Researcher: A proline stands out among the alanines and glycines of one helix on our target, a stress responsive A/B barrel domain from Streptosporangiales. The binder is a nanobody, numbered sequentially rather than by an antibody scheme.

Target: MLRHIIMLRWTPEATEDQKKAAEAGFRALPGAIAQIRGLACGPDLGLSTGAHDFAAVLDFDGADDWRVYQGHPAHRALVDGLIRPILDERASVQFDV

Starting nanobody: QWQLVESGGGLVQAGGSLRLSCTASGFTFSDYVMGWYRQTAGNEREWVAAISTRGVALYADSVKGRFTISRDNAKNTVYLQMNSLKPEDTAVYYCAANREDRRGYRVGPRYWGQGTPVTVSS

In silico complex, binder last:
């Protein structure tokens, strides 16, 4: 099982409606991308300073399925339509579980 | 026992409109992310649109601006409004459901409808 973790920081100008739309867009991906085996995502709870603003965790059977996700039109629709307009910083990691 | 039933398909002239419906039973519809797919003979199913449990929509580039996905949780129904139809939109259209797994993490198996045919004549 490959686990993909994304951490995002929003721009200061991002509205609450835009942040909620980005979260809901991640939650729409399983309806489009069959290779997603697991999904958890949500805003930072504000428990520590310096944290990113949002995280998503996605599981795949392996790297081939992760590459399908990366190239999928639904992933592109999410990134271009809902994330990039409000994105300041992005970090990610993939590892075996 | 779950069920997804598509309706609203048919024959329409190019430039015309159709509204597809997919009604769900046997599961808590408001917990499910809904999607529309289409398939032509000899090809794999192609993703068309998806809508989150909270009503946020994603569209394939080929249909963006022409198609609108929506949901009515009170009626357990997802819709696809198809405008400005082209002959290339001719396909069997399927709705699909996946449970949003907020606490359990794992995405459950995808449920499929049986499909509704759409023919767009030139």
């Amino acid at each position: 099982m490959l686990r993909h973790i994304i951490m995002l920081r929003w721009t200061p100008e991002a509205t609450e409606d835009q942040k909620k739309a980005a979260e809901a867009g991640f939650r729409a991906l399983p309806g489009a991308i069959a290779q997603i085996r697991g999904l958890a995502c949500g805003p930072d709870l504000g428990l520590s300073t310096g944290a990113h603003d949002f995280a998503a965790v996605l599981d795949f059977d392996g790297a081939d399925d992760w590459r399908v996700y990366q190239g999928h039109p639904a992933h592109r629709a999410l990134v271009d339509g809902l994330i990039r307009p409000i994105l300041d910083e992005r970090a990610s990691v993939q590892f075996d579980v | 026992q779950w069920q997804l039933v598509e309706s609203g398909g048919g024959l329409v002239q190019a430039g015309g409109s159709l509204r597809l419906s997919c009604t769900a039973s046997g599961f808590t519809f408001s917990d499910y992310v809904m999607g529309w797919y289409r398939q032509t003979a000899g090809n794999e199913r192609e993703w068309v649109a998806a809508i989150s449990t909270r009503g946020v929509a994603l569209y394939a580039d080929s249909v963006k601006g022409r198609f609108t996905i929506s949901r009515d949780n009170a009626k357990n129904t997802v819709y696809l409004q198809m405008n400005s139809l082209k002959p290339e939109d001719t396909a069997v259209y399927y709705c699909a459901a996946n449970r949003e797994d907020r606490r359990g993490y794992r995405v459950g198996p995808r449920y499929w409808g049986q499909g509704t045919p759409v023919t767009v004549s030139s």

How do they meet?

Modeller: Every structure and binding verdict here comes from computation, not experiment. The nanobody covers the helix carrying target Pro30, with its framework and CDR2 reaching a second helix and its CDR3 running alongside the target strand from Arg37 to Ala40. Each design is built on and compared with the best so far, the template.

Researcher: How would you categorise the nanobody swap p.Val107Ala?

Modeller: Affinity-reducing, by prediction. In CDR3, Val107 rests against target Pro30, Arg37 and Gly38, and its backbone hydrogen-bonds to that of Arg37. The alanine design has no reliable placement, perhaps because a lone methyl group covers too little of this surface.

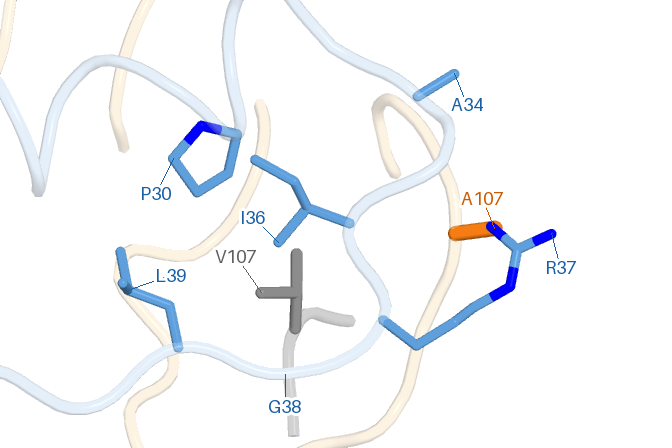
The p.Val107Ala swap is overlaid on the template pose near target Pro30, Arg37 and Gly38, with the old side chain gray, the new one orange and target residues blue. Dashes in these pictures mark polar contacts in a single prediction; some don't hold up in repeat predictions, and the text doesn't count them.

Researcher: Should p.Val33Gln with p.Ala50Tyr go into affinity maturation?

Modeller: No; the pair is predicted to undermine binding. Val33 in CDR1 sits on target Ala28, while Ala50 in CDR2 grazes target Ala28, Gly31 and Ala32. No convincing pose remains. Larger side chains may hold the nanobody off this close-fitting helix, but neither swap can be blamed alone.

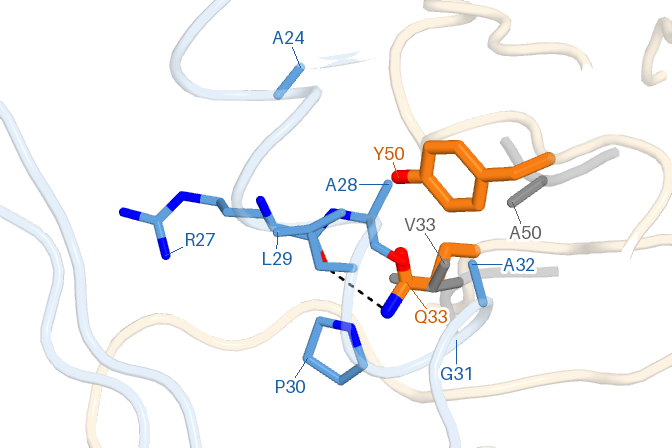
The p.Val33Gln and p.Ala50Tyr swaps face target Ala28, Gly31 and Ala32.

Researcher: Is binding diminished with p.Val33Glu and p.Tyr105Glu?

Modeller: Yes, predicted binding is diminished. Tyr105 in CDR3 lies across target Gly38, Leu39 and Ala40, pairing its backbone with Leu39. This design cannot be placed with confidence. Both swaps bring charge to largely nonpolar contacts, where shedding water would probably be costly.

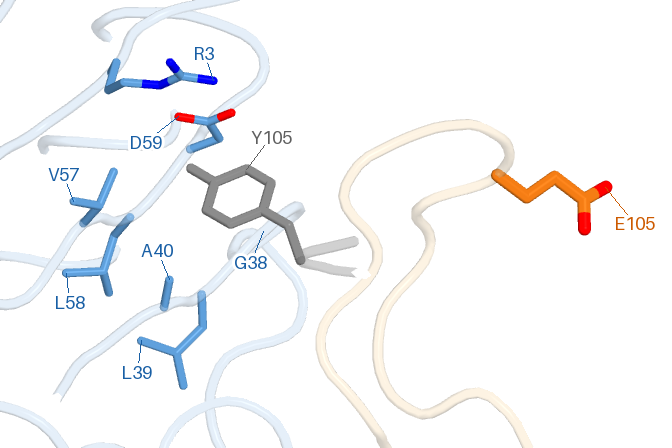
The p.Tyr105Glu swap is overlaid on the template pose beside target Gly38, Leu39 and Ala40.

Researcher: Is p.Ser52Thr better, worse or the same as the template?

Modeller: Worse, as modelled. Ser52 in CDR2 nestles against target Ala24 and Ala28. Threonine keeps the hydroxyl and adds just a methyl group, yet the pose becomes uncertain, suggesting little room for a branched side chain.

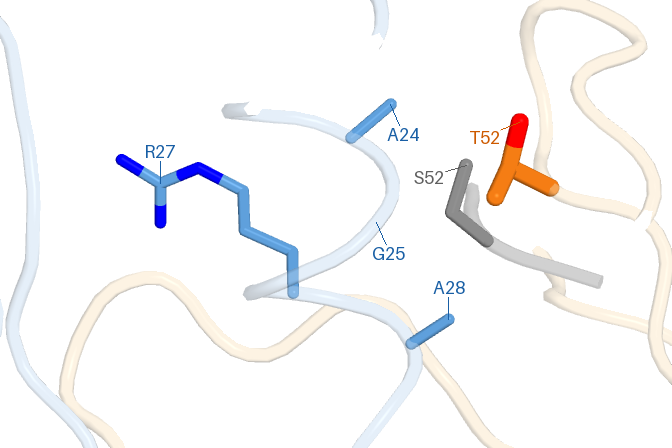
The p.Ser52Thr swap appears beside target Ala24 and Ala28.

Researcher: Verdict on p.Val107Arg?

Modeller: Roughly neutral in the prediction, so the template stays. Arg107 leans on target Arg37 despite their like charges, giving up valine's other contacts. Binder Glu100 loses its salt bridge to target Arg27, and binder Tyr105 loses its bond to target Leu39 and contact with Ala40. Binder Asn98 gains a hydrogen bond to the target Pro30 backbone, which may partly compensate.

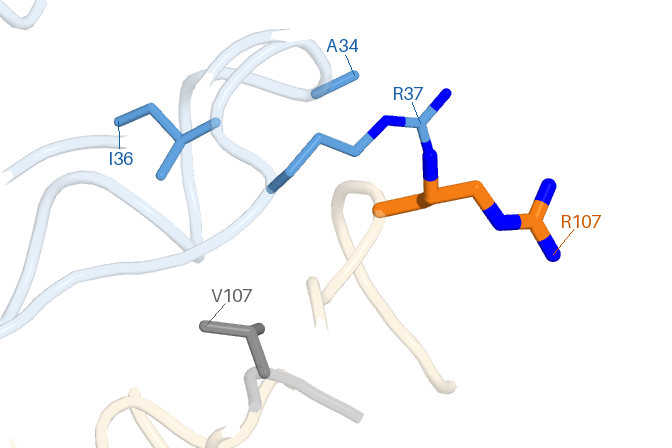
The p.Val107Arg swap is shown near target Ile36 and Arg37, with the old binder laid onto the new pose.

Researcher: Which category fits p.Tyr59Arg with p.Glu100Arg?

Modeller: Predicted to be affinity-reducing. Tyr59 in CDR2 only brushes target Ala77, whereas Glu100 in CDR3 lies against target Arg27 and forms that salt bridge. No dependable pose emerges. Reversing the charge beside Arg27 could turn attraction into repulsion, though the two swaps are not separated.

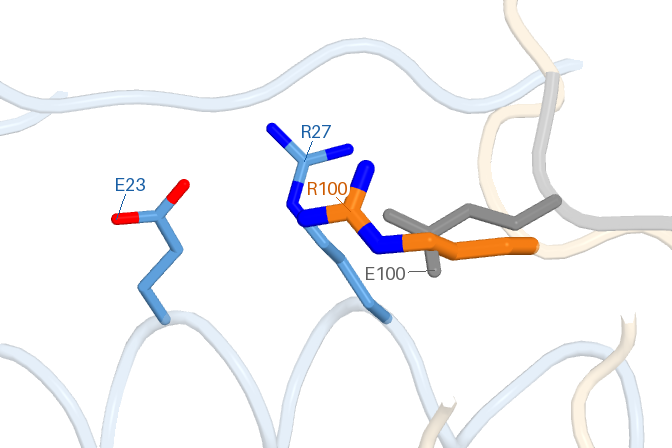
The p.Glu100Arg swap is overlaid on the template pose near target Glu23 and Arg27.

Researcher: Should p.Leu58Lys go forward?

Modeller: No; it is expected to weaken binding. Leu58 in CDR2 spans both helices, touching target Ala28, Ala77 and Leu78. With lysine, the placement is unresolved. This hydrophobic patch probably offers a charged amine nothing in return for the water it loses.

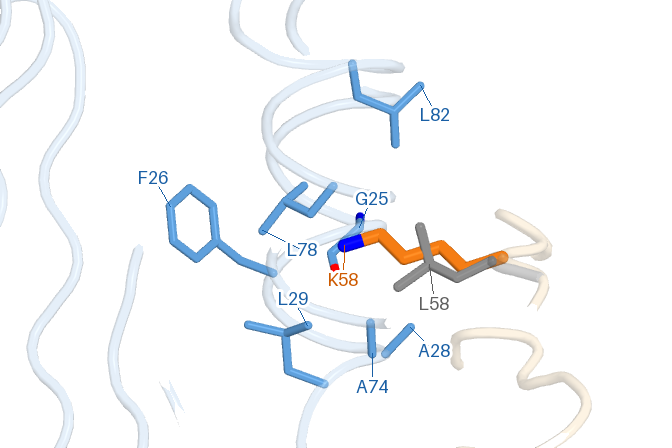
The p.Leu58Lys swap is overlaid on the template pose among target Ala28, Leu78 and Leu82.

Researcher: Do p.Asp101Gly and p.Tyr105Arg together diminish binding?

Modeller: Yes, as computed. Asp101 in CDR3 hardly reaches target Leu39, while binder Tyr105 covers that part of the strand. The new design lacks a trustworthy pose. Glycine might loosen the loop, or arginine might suit the strand poorly; either could be responsible.

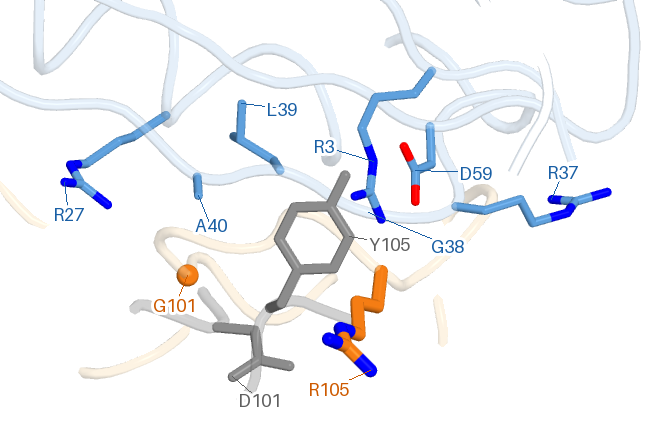
The p.Asp101Gly and p.Tyr105Arg swaps are overlaid on the template pose near target Arg27, Leu39 and Ala40.

Researcher: How does p.Tyr105Asn alone compare with the template?

Modeller: Its predicted binding is worse. The aromatic ring that lay over target Gly38 to Ala40 is gone, and no clear pose remains. A short polar amide may be hard to satisfy against this stretch.

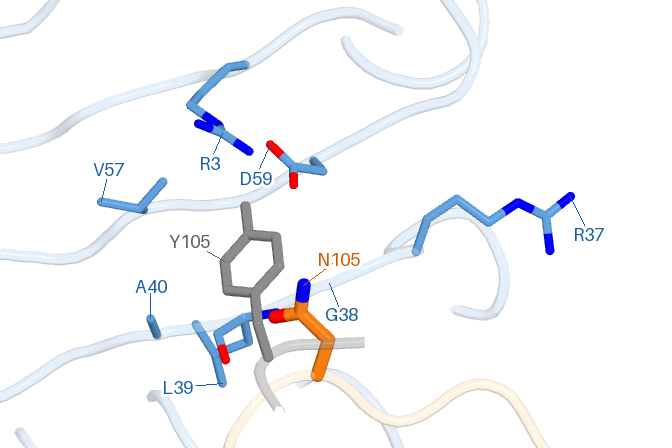
The p.Tyr105Asn swap appears beside target Gly38, Leu39 and Ala40.

Researcher: Verdict on p.Arg54Gln with p.Asp101Ser?

Modeller: Beneficial by prediction, and this design becomes the template. Arg54 in CDR2 forms a salt bridge with target Glu23 but also sits near the positive target Arg27. Gln54 does neither, merely skimming target Ala24. Binder position 101 trades a glancing contact with target Leu39 for one with Arg27, and binder Glu100 loses its salt bridge. Relief of repulsion may outweigh the lost bridges, but neither swap earns the credit alone.

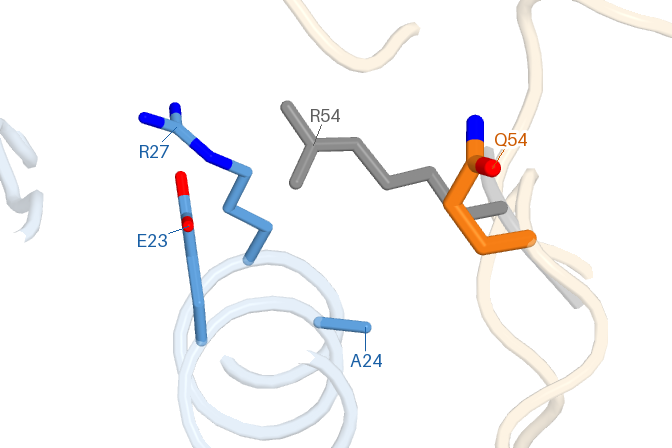
The p.Arg54Gln swap faces target Glu23, Ala24 and Arg27.

Researcher: How would you categorise p.Tyr105Gly?

Modeller: Strongly affinity-enhancing in the prediction, so it joins the template. Before the swap, Tyr105 touches target Gly38, Leu39, Ala40, Val57 and Asp59, with hydrogen bonds to Asp59 and Leu39. Glycine keeps only the backbone bond to Leu39. Losing contacts does not explain the gain; possibly glycine's flexibility lets CDR3 meet the strand with less strain.

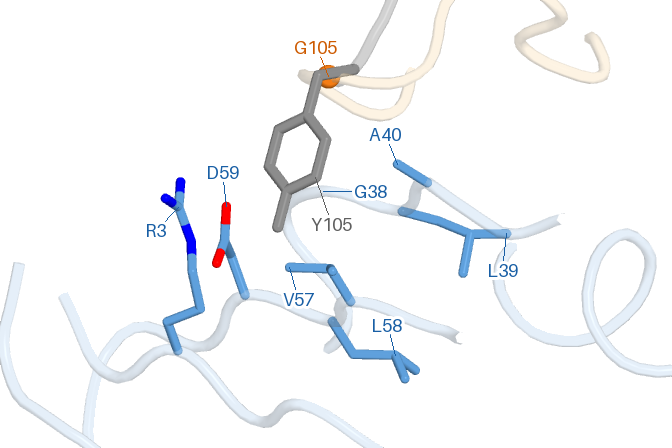
The p.Tyr105Gly swap is shown with target Leu39, Val57 and Asp59.

Researcher: Should p.Ser52Gly with p.Ser101Arg go into maturation?

Modeller: No; modelled binding suffers greatly. In this template, binder Ser52 touches target Ala24, and binder Ser101 hydrogen-bonds through its backbone to target Arg27. The pair leaves no credible pose. Glycine removes a small contact and arginine adds positive charge near target arginines, so both are plausible causes.

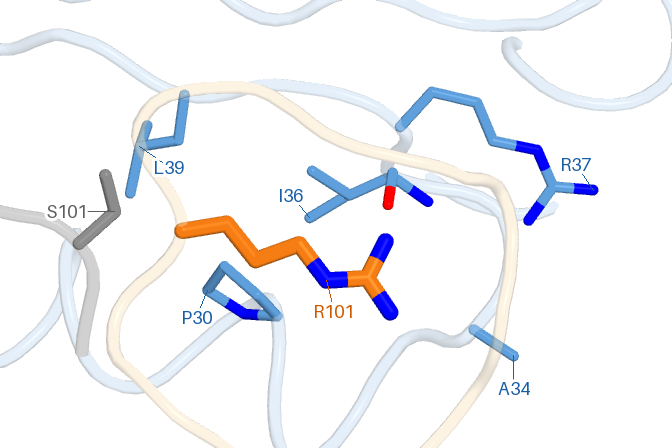
The p.Ser101Arg swap is overlaid on the template pose near target Pro30, Arg37 and Leu39.

Researcher: Is binding diminished with p.Ser52Arg and p.Arg110Pro?

Modeller: Yes, severely, according to the prediction. Arg110 in CDR3 hydrogen-bonds to the backbone of target Pro30 and Gly31. Proline cannot donate such bonds, and arginine at binder position 52 may crowd target Ala24. With the placement uncertain, their shares of the loss are unknown.

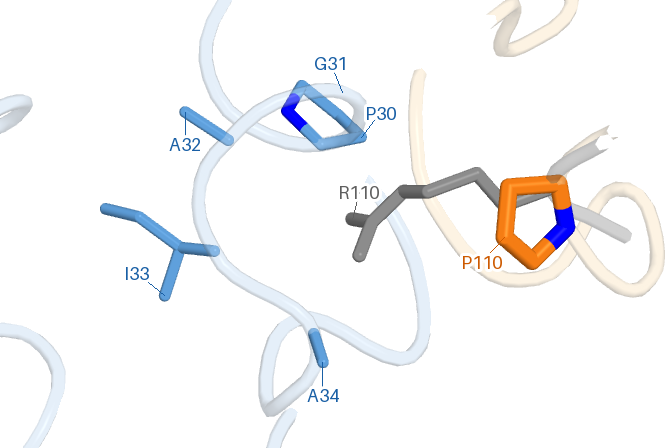
The p.Arg110Pro swap is overlaid on the template pose beside target Pro30 and Gly31.

Researcher: Is p.Val107Tyr better, worse or the same?

Modeller: Far worse, as computed. Tyrosine still touches target Pro30, Ile36, Arg37 and Gly38, but loses the backbone bond to Arg37. The bonds from binder Gly105 to target Leu39 and binder Ser101 to target Arg27 also go, while binder Asn98 exchanges contact with target Gly31 for a bond to Pro30. The ring may push CDR3 out of register. Still, arginine here loses the strand pairing at little cost on the earlier template, so those bonds may not be the whole explanation.

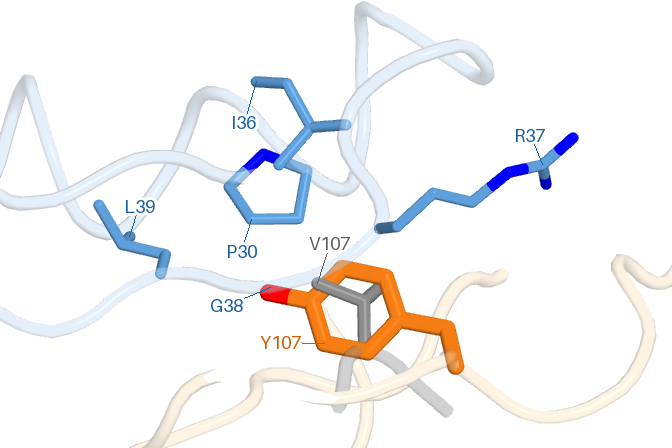
The p.Val107Tyr swap faces target Pro30, Ile36, Arg37 and Gly38.

Researcher: Verdict on p.Arg110Glu?

Modeller: Highly detrimental to predicted binding. Arginine's bonds to target Pro30 and Gly31 disappear, and glutamate finds no lasting contact. Backbone carbonyls near a helix's end favor positively charged hydrogen-bond donors, which probably explains why a carboxylate cannot substitute.

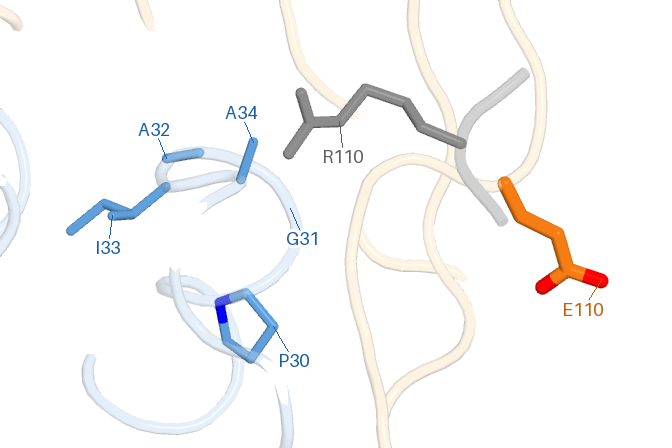
The p.Arg110Glu swap appears beside target Pro30, Gly31 and Ala34.

Researcher: Which category fits p.Gln54Ser with p.Gly105Phe?

Modeller: About affinity-neutral, as modelled, so the template is unchanged. Ser54, like glutamine, only grazes target Ala24. Phe105 keeps the backbone bond to target Leu39 and covers Gly38 to Ala40, Val57 and Asp59. That packing may offset lost flexibility. The contacts do not reveal why this design fares so differently from the one with tyrosine, and the second swap clouds the comparison.

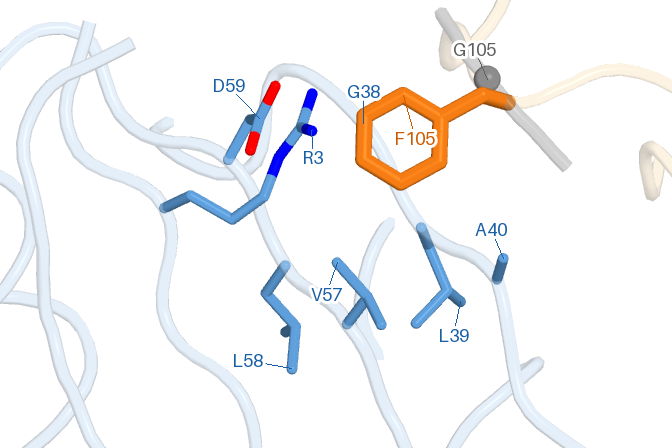
The p.Gly105Phe swap is shown with target Leu39, Val57 and Asp59.

Researcher: Should p.Val33Ile with p.Ser52Met go forward?

Modeller: No; they are predicted to undermine binding badly. Binder Val33 and Ser52 sit against target Ala28 and Ala24 respectively, and enlarging both leaves no well-defined pose. Crowding against the helix is a reasonable inference, though it cannot be pinned on either swap.

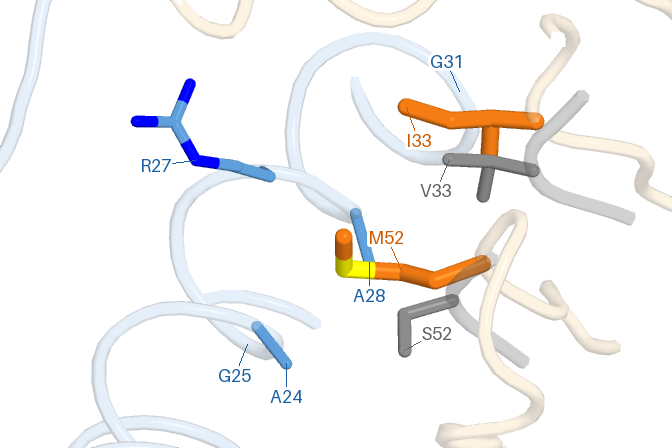
The p.Val33Ile and p.Ser52Met swaps face target Ala24, Gly25 and Ala28.

Researcher: Which design ranks best overall?

Modeller: The one carrying p.Arg54Gln, p.Asp101Ser and p.Tyr105Gly. Its predicted binding is far better than the starting nanobody's, with moderate confidence in the interface.

Its sequence: QWQLVESGGGLVQAGGSLRLSCTASGFTFSDYVMGWYRQTAGNEREWVAAISTQGVALYADSVKGRFTISRDNAKNTVYLQMNSLKPEDTAVYYCAANRESRRGGRVGPRYWGQGTPVTVSS

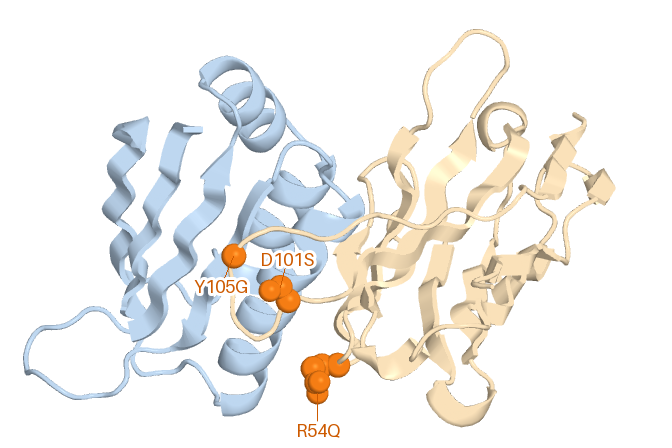
The whole complex shows the target in pale blue and the binder in pale orange, with side chains that differ from the start as orange spheres.

Researcher: What does this target want from a binder?

Modeller: Against the target helix carrying Ala24 and Ala28, the predictions favor compact binder residues: Val33, Ser52 and Val56. Hydrophobic binder Trp47 and Leu58 cover the second helix, where binder Asp61 pairs with target Arg76. Binder Tyr37 and Arg110 donate hydrogen bonds to the target backbone from Pro30 to Ala32, though only Arg110 is probed by swaps.

Along the target strand, they favor backbone pairing with Arg37 and Leu39, using valine at binder position 107 and glycine at 105, or phenylalanine there alongside Ser54. Near target Arg27, they favor neutral residues at binder positions 54 and 101 together, with Glu100 retained.

They argue against threonine at binder position 52, lysine at 58, asparagine at 105, alanine or tyrosine at 107, and glutamate at 110. Less certainly, the paired swaps warn against added bulk facing the alanine-rich helix and added positive charge beside target Arg27.